Antibody substitutions against a dinitrogenase iron-molybdenum cofactor protein

The site on this target, a dinitrogenase iron-molybdenum cofactor protein from Methanomicrobiales, poses a mixed chemical problem. Its helices place small nonpolar side chains beside charged ones, and a neighbouring loop combines acids with alanines and glycines. An antibody has to cover the nonpolar surface without leaving buried polar groups unpaired.

Target sequence: MMVCVTSKGPGPDDLAEERFGRSPYFLFRDTEGGEWSSVANEFADAAGGVGPRAAQVLIDRGARVLITGNVGGNALAVIQAAGIEIYMYRESGTAGDAFQKFTAGQLKKFA

Starting antibody Fv: VH: QVQLQESGPGLVKPSETLSLTCTVSGFSPRTLVVHWVRQAPGKGLEWLGVIYPAGITYYNTPFTSRLTISVDTSKNQFSLKLSSVTAADTAVYYCAREFSSALDHWGQGTLVTVSS VL: EIVLTQSPDFQSVTPKEKVTITCRASQSVKSLLHWYQQKPDQSPKLLIKHISTLQSGIPSRFSGSGSGTDFTLTINSLEAEDAATYYCQQSANLPWTFGQGTKLEIK

This is the structural model for those sequences.
């Protein structure tokens, strides 16, 4: 399944980002393997609509899981309507570390 | 394949409410992002607003007091209502799907004339 | 709001010639600039998204370039069926905005 991780940089060795809507990058990887891909968040500094637009990036990329630290109300509504599960990562570590904890079953589900 | 089709009355009287539907096929309305765009005769394209999943909407500033965009996922329908219309609201109205931040599928459009 | 200004407003062109249409944004739209074609009595059609990504089914004579605030749509060898109005559109900020349009006619 496709998993999205919010990240401060474009690679899995960059630090995870706790913010969802204003995350600098969204990283994607399938739990079945393959390479990481990244999308720069061109909406991160927009005046409005940031959360729903960020959530749409996940939907367009076929994400089934989001790993992040915090999700705002409008973004949460869009993510949940699309059936995307949210897992919380609020500790120091890389985006790759967050993904590994998810695959190990070590992250708590938000809802 | 995604298909969108607008429908509604072609003639609306001034001061009344313009009401349109956009029927979608080939995709689930739960995950669609739909925009409404209009075009007055002989004029350019004007963005009206957008609806995201879960009914989250944003409207263009001139329309915030008059425009309502909604979705009924059980009917695969999006709706537009514009209240207190005048002749300036005469236009072809389009619904369009957003994918990767662009409008890649458009309905055929429906002309609404505001006249007494 | 972000204003998009196209140039020219209108151009009459001979088949097989190269046509360029420019779009200037009042502030950076990053890569979120798209081009649409609208033929008479038809709905708009997405030609190019994200500056330069040609959509499926669009002829290779169409191309897009630019960055930030200055963008260009190019038709390298105009065909008669390319007579249409062309719009740039930005999706960087809400509200979304379109350029005023460029009408191309065939001589």
């Amino acid at each position: 399944m496709m998993v999205c991780v919010t990240s401060k940089g474009p690679g899995p060795d960059d630090l995870a980002e706790e913010r969802f809507g204003r995350s600098p990058y969204f990283l994607f990887r399938d739990t079945e393997g393959g390479e990481w891909s990244s999308v720069a968040n061109e909406f991160a500094d927009a005046a409005g609509g940031v959360g729903p637009r960020a959530a749409q990036v996940l939907i367009d990329r076929g994400a089934r899981v989001l790993i992040t630290g915090n999700v705002g109300g409008n973004a949460l509504a869009v993510i949940q309507a699309a059936g995307i599960e949210i897992y919380m990562y609020r500790e120091s570590g890389t985006a790759g570390d967050a993904f590994q904890k998810f695959t190990a079953g070590q992250l708590k589900k938000f809802a | 394949q995604v298909q969108l089709q607008e429908s509604g009355p072609g003639l609306v009287k001034p001061s009344e409410t313009l009401s349109l539907t956009c029927t979608v096929s080939g995709f689930s309305p739960r995950t669609l992002v739909v925009h409404w765009v209009r075009q007055a005769p002989g004029k350019g394209l004007e963005w009206l607003g957008v609806i995201y999943p879960a009914g989250i909407t944003y409207y263009n500033t001139p329309f915030t007091s008059r425009l309502t965009i909604s979705v009924d996922t059980s009917k695969n329908q999006f709706s537009l209502k514009l209240s207190s219309v005048t002749a300036a609201d005469t236009a072809v109205y389009y619904c369009a799907r957003e994918f990767s931040s662009a409008l890649d599928h458009w309905g055929q459009g429906t002309l609404v004339t505001v006249s007494s | 709001e972000i204003v998009l200004t196209q140039s020219p407003d209108f151009q009459s062109v001979t088949p097989k010639e190269k046509v360029t249409i420019t779009c200037r944004a009042s502030q950076s739209v990053k890569s979120l600039l798209h081009w649409y074609q609208q033929k008479p009595d038809q709905s708009p059609k997405l030609l190019i998204k994200h500056i330069s990504t040609l959509q499926s089914g669009i002829p290779s004579r169409f191309s897009g370039s630019g960055s930030g605030t200055d963008f260009t749509l190019t038709i390298n060898s105009l065909e008669a069926e390319d007579a249409a109005t062309y719009y740039c559109q930005q999706s960087a900020n809400l509200p979304w905005t379109f350029g005023q349009g460029t009408k191309l006619e065939i001589k």

Every structure and binding outcome here comes from computation, not experiment. Numbering is sequential along each chain and follows no antibody convention. Antibody residues are marked heavy or light, and each mutant is built from and compared with the incumbent, the best design so far.

1. What happens with heavy P53M and A54W, two enlargements in CDR-H2? Result: The pair is predicted to impair binding greatly. Heavy P53 rests against target V78, whereas methionine finds no lasting partner, and tryptophan meets target A81 instead of A77. Heavy T31 and Y52 also lose contacts, suggesting that the bulk displaces neighbours.

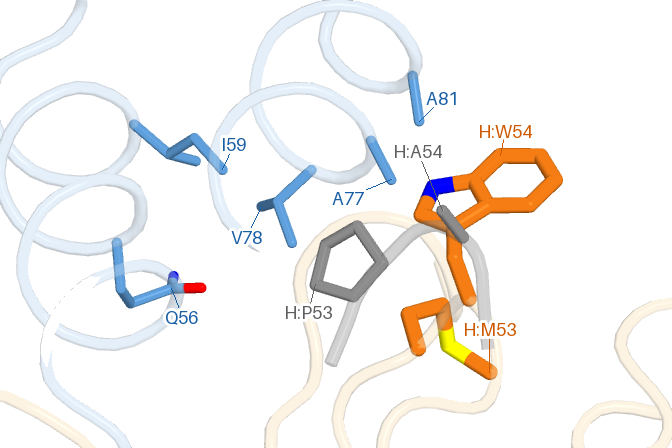
Heavy A54W and P53M near target A77, V78 and A81, with old side chains gray, new ones orange and target residues blue. Each close-up shows one of several predicted models, with close polar atoms joined by dashes; only those that persist from model to model count as bonds in the text.

2. How do heavy Y52V in CDR-H2 and heavy F99K in CDR-H3 fare? Result: Predicted binding is severely impaired. The original rings lie against target P52, R53 and D60, which their replacements only graze, and heavy V33 loses target Q56. Despite its complementary charge, lysine forms no salt bridge with target D60.

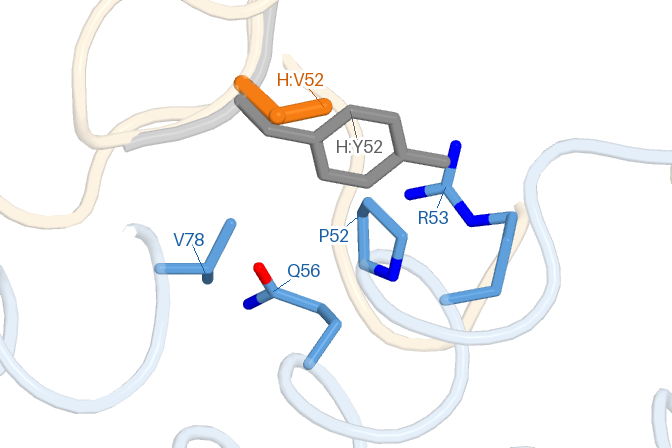
Heavy Y52V beside target P52, R53, Q56 and V78.

3. What follows from heavy T31K and Y58Q with light L32T and N93Q? Result: This mutant is predicted to impair binding sharply. In CDR-H1, heavy K31 scarcely reaches target A82, while heavy Q58 in CDR-H2 gives up target P52. Light T32 in CDR-L1 loses target F43, and light Q93 in CDR-L3 has no stable contact. Hydrogen bonds to target E42 and R53 also disappear, so the blame may be shared.

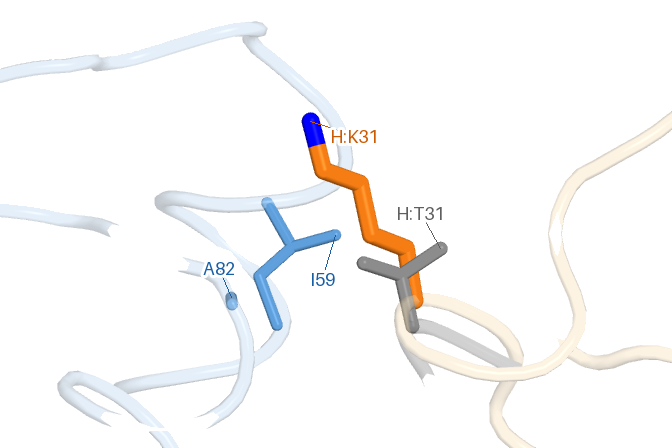
Heavy T31K with target I59 and A82.

4. What about heavy V33Y and Y52E with light L32N and A92W? Result: A large impairment of binding is predicted. In the incumbent, these positions meet target Q56, P52, R53, E42 and F43, spanning helix and loop. The mutant cannot be placed reliably on the target, so its contacts offer no explanation.

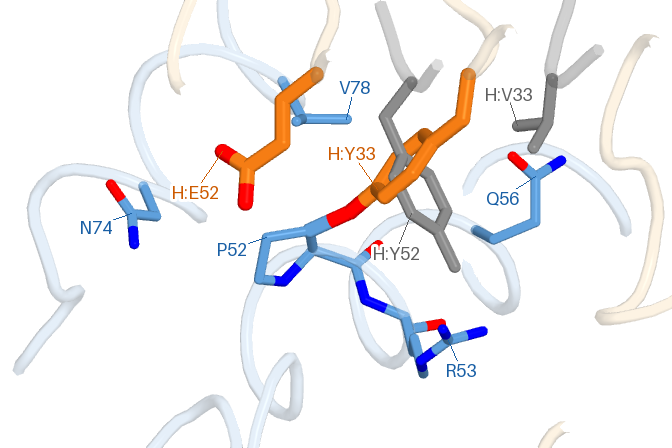
Heavy Y52E and V33Y with target P52, R53 and Q56.

5. How does binding respond to heavy V33M, Y52F, F99I and S100F? Result: The set is predicted to improve binding and becomes the incumbent. The first three substitutions keep their partners. Heavy F100 in CDR-H3 retains the backbone hydrogen bond to target D60 and adds packing against target D60 and R61. That extra coverage plausibly helps, although no substitution is tested alone.

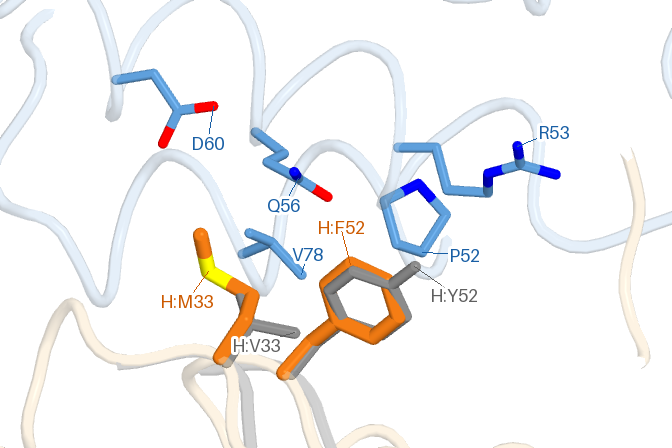
Heavy Y52F and V33M near target P52, R53 and Q56.

6. What do heavy Y58P and E98D do alongside light K30L and S91L? Result: They are predicted to impair binding greatly. No dependable pose emerges. Leucine cannot reproduce the salt bridge from light K30 to target D45, proline lacks the ring that covers target G49 and P52, and aspartate shortens a side chain that hydrogen bonds to target Q56. Any of these could contribute.

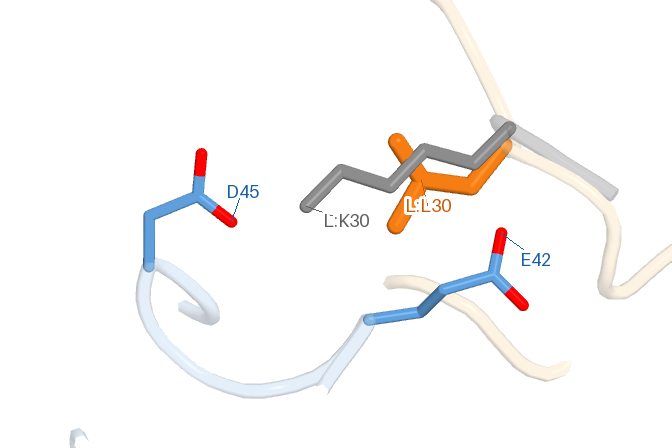
Light K30L, laid onto the earlier design's pose, with target E42 and D45.

7. Where do heavy I99F and light W96L lead? Result: Predicted binding improves, and both substitutions carry forward. The restored heavy F99 meets target D60, as isoleucine does. In CDR-L3, light W96 only brushes target R53, and leucine has no steady partner. Heavy T31 gains target I59, but these small shifts do not clearly explain the improvement.

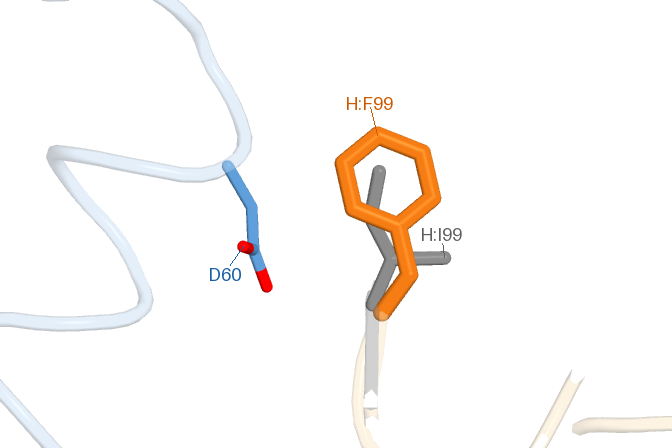
Heavy I99F beside target D60.

8. What is the effect of heavy F99Y with light L32F? Result: The pair is predicted to impair binding. Both positions keep their partners, but light S31 loses its backbone hydrogen bond to target E42, and heavy T31 leaves target I59. The larger side chains may nudge nearby loops out of position.

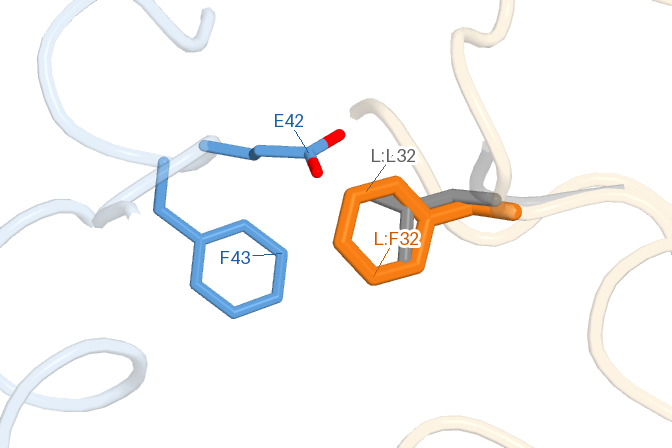
Light L32F with target E42 and F43.

9. How do heavy L32S and M33V, both in CDR-H1, compare? Result: This mutant is predicted to improve binding and takes over as incumbent. Heavy position 32 has no lasting target contact before or after, and valine touches target Q56 just as methionine does. Heavy T31 loses target I59. An effect on loop shape is possible, but these contacts do not establish a cause.

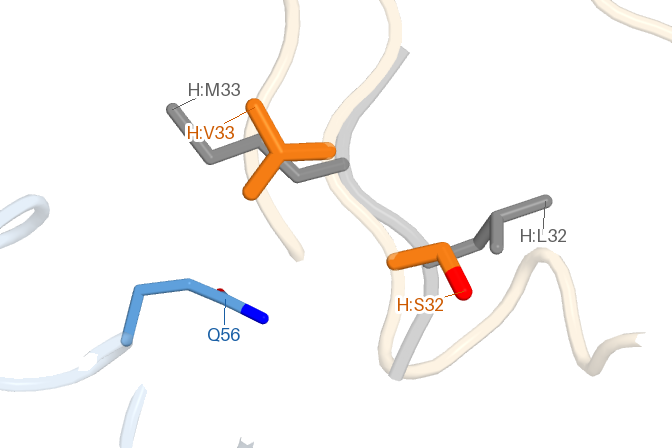
Heavy M33V and L32S with target Q56.

10. What comes of heavy V33I, F52S and F99L plus light S31D? Result: Binding is predicted to be badly impaired. The mutant has no trustworthy pose. Serine removes the ring that covers target P52 and R53, while aspartate puts an acid where light S31 hydrogen bonds to target E42, and either could be costly.

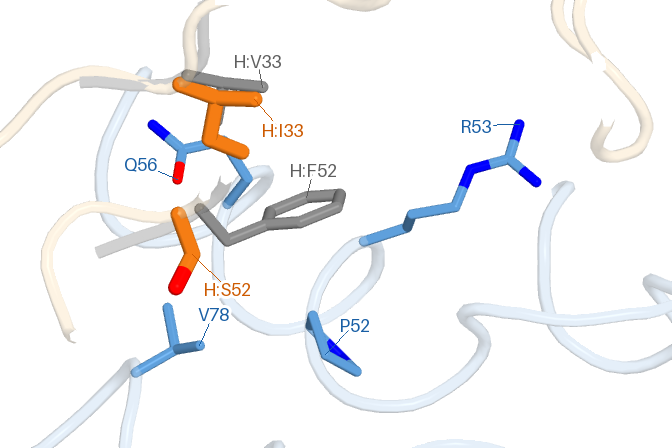
Heavy F52S and V33I, laid onto the earlier design's pose, near target P52, R53 and Q56.

11. What if heavy I56N in CDR-H2 accompanies heavy F99H? Result: Together they are predicted to impair binding. Asparagine trades packing against target N74 for a hydrogen bond, and histidine stays against target D60. Both replacements are more polar, so the new bond may not repay the cost of shedding water.

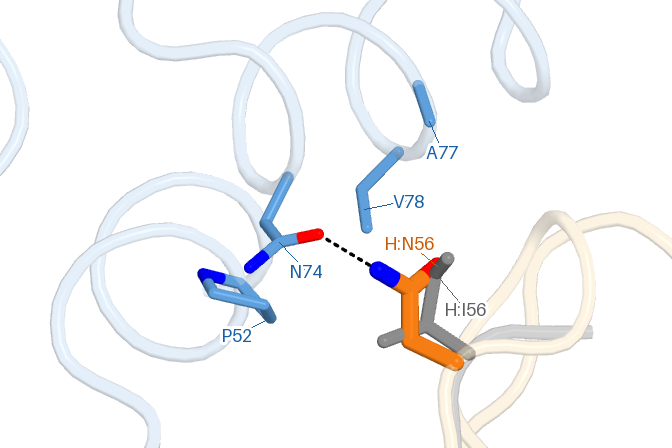
Heavy I56N near target N74, A77 and V78.

12. How do heavy R30F and Y58Q perform with light L32R and L94H? Result: The prediction is strongly impaired binding. Heavy F30 in CDR-H1 loses a hydrogen bond to the target A81 backbone, and heavy Q58 loses target P52. Light R32 gains a salt bridge to target E42, and light H94 a hydrogen bond to target R53. However, light S91 and A92 lose their backbone bonds to that arginine, and the new pairings apparently fail to compensate.

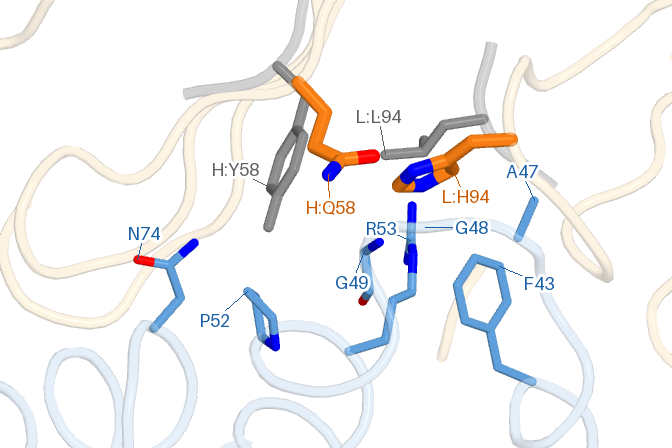
Light L94H and heavy Y58Q with target F43, G49, P52 and R53.

13. What does heavy A54P bring with light L32D, S91A and N93D? Result: The combination is predicted to impair binding. Heavy P54 adds target A81, light D93 adds a hydrogen bond to the target G48 backbone, and light A91 keeps its bond to target R53. Against this, heavy P53 loses target V78, and light D32 leaves target F43 and sits near the like charge of target E42. Repulsion and lost packing may outweigh the gains.

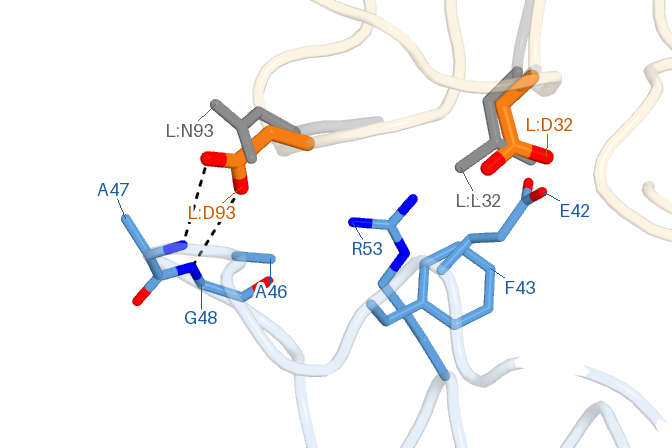
Light N93D and L32D near target E42, F43, A47 and G48.

14. How does heavy F99L fare with light A92Q? Result: Predicted binding is essentially unchanged. Leucine maintains the contact with target D60. Light Q92 keeps its backbone bond to target R53, which needs no particular side chain, and adds a hydrogen bond to the target E42 backbone without evident net benefit.

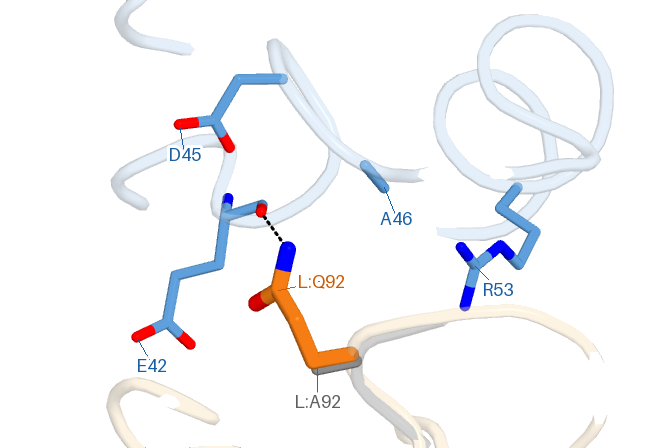
Light A92Q with target E42, D45, A46 and R53.

15. What happens with heavy T31I and light N93Q? Result: They are predicted to leave binding about level. Isoleucine adds target I59 and glutamine adds target A46, while the hydrogen bonds to target Q56 and A47 persist. The extra packing seems to count for little.

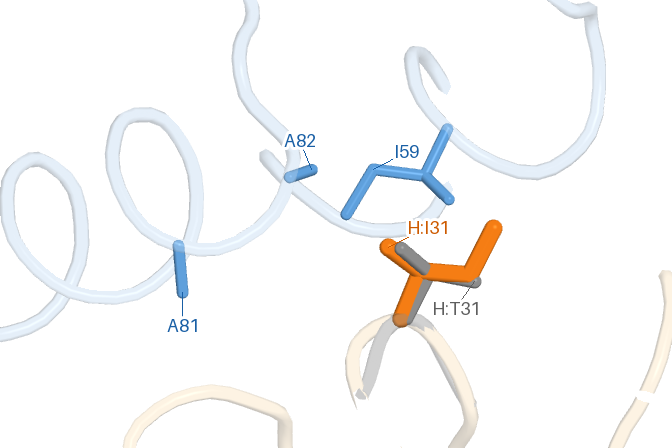
Heavy T31I beside target I59, A81 and A82.

16. What about heavy P53T with light L94V? Result: These substitutions are predicted to impair binding. Threonine meets target A81 instead of V78, and valine meets target G48 instead of R53. The original partners offer more side-chain surface, which may explain the loss.

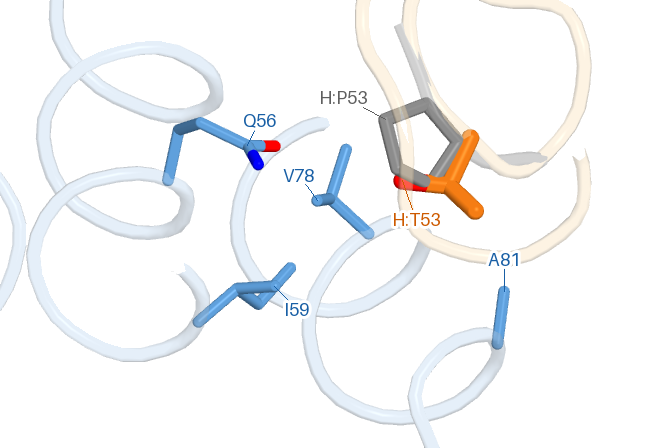
Heavy P53T near target V78 and A81.

17. How does the interface take heavy F52E and F100K? Result: A severe impairment of binding is predicted. No reliable pose is found. The incumbent's rings cover target P52, R53, D60 and R61, and charged replacements probably sacrifice that packing, even though each could in principle find an opposite charge there.

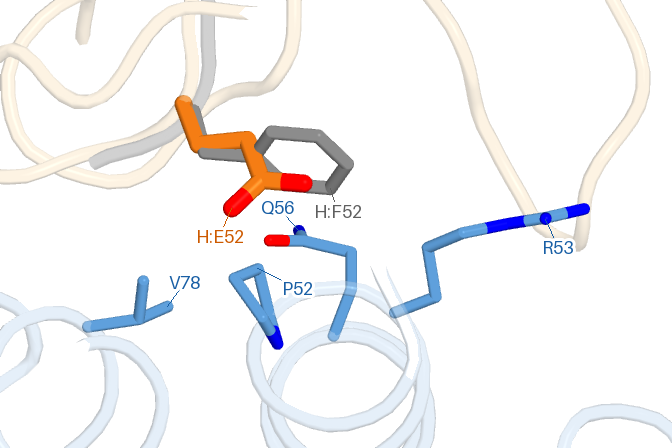
Heavy F52E, laid onto the earlier design's pose, with target P52 and R53.

18. What follows from heavy R30K, F99L and S101G with light A92L? Result: Binding is predicted to hold roughly steady. Heavy K30 loses the hydrogen bond to target A81, heavy L99 stays against target D60, and heavy position 101 remains peripheral. Light L92 adds target A46 and keeps its backbone bond to target R53. The changes may be minor or may cancel.

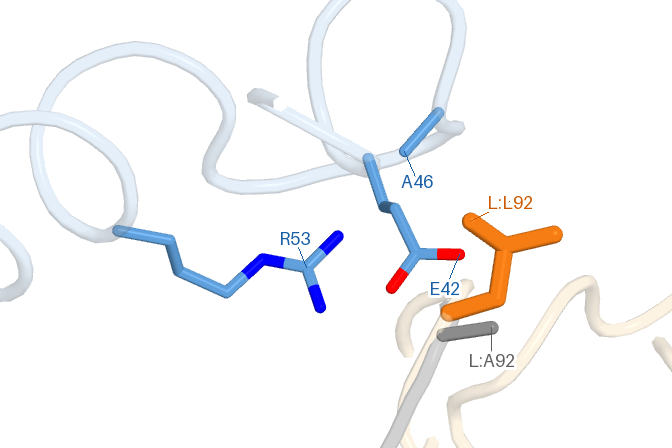
Light A92L with target E42, A46 and R53.

The best design is mutant 9, whose predicted binding is far better than that of the start, with a confidently modelled interface. Its net substitutions are heavy L32S, Y52F and S100F, and light W96L.

Final sequence: VH: QVQLQESGPGLVKPSETLSLTCTVSGFSPRTSVVHWVRQAPGKGLEWLGVIFPAGITYYNTPFTSRLTISVDTSKNQFSLKLSSVTAADTAVYYCAREFFSALDHWGQGTLVTVSS VL: EIVLTQSPDFQSVTPKEKVTITCRASQSVKSLLHWYQQKPDQSPKLLIKHISTLQSGIPSRFSGSGSGTDFTLTINSLEAEDAATYYCQQSANLPLTFGQGTKLEIK

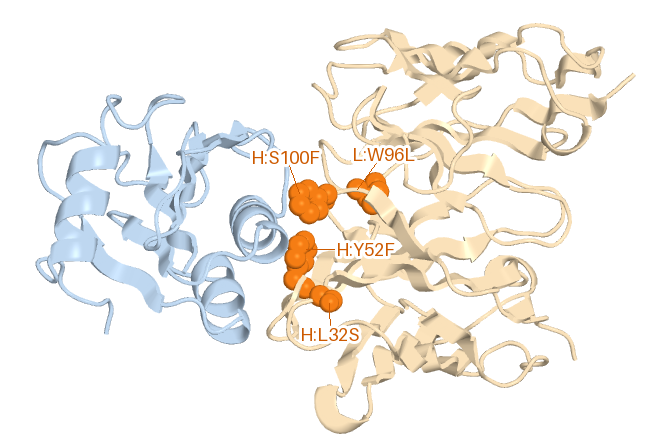
The whole final complex, with the target pale blue, the antibody pale orange and side chains that differ from the start as orange spheres.

Over the target's helices, the predictions favor nonpolar packing, even against charged residues. They favor rings at heavy 52 for target P52 and R53, heavy 58 for target G49 and P52, and heavy 100 for target D60 and R61. Heavy V33, P53, A54 and I56 complete that surface, and heavy 99 accepts phenylalanine or leucine.

In the light chain, the predictions favor K30 paired with target D45, S31 bonded to target E42, and L32 against target E42 and F43. Target R53 is held by light L94 and the backbones of light 91 and 92, with some side-chain freedom at light 92 and 93.

Because substitutions come in groups, the cautions are inferences. The predictions argue against losing the rings at heavy 52 and 58, replacing heavy P53 or light L32, charging heavy 99 or 100, and placing acids beside target E42.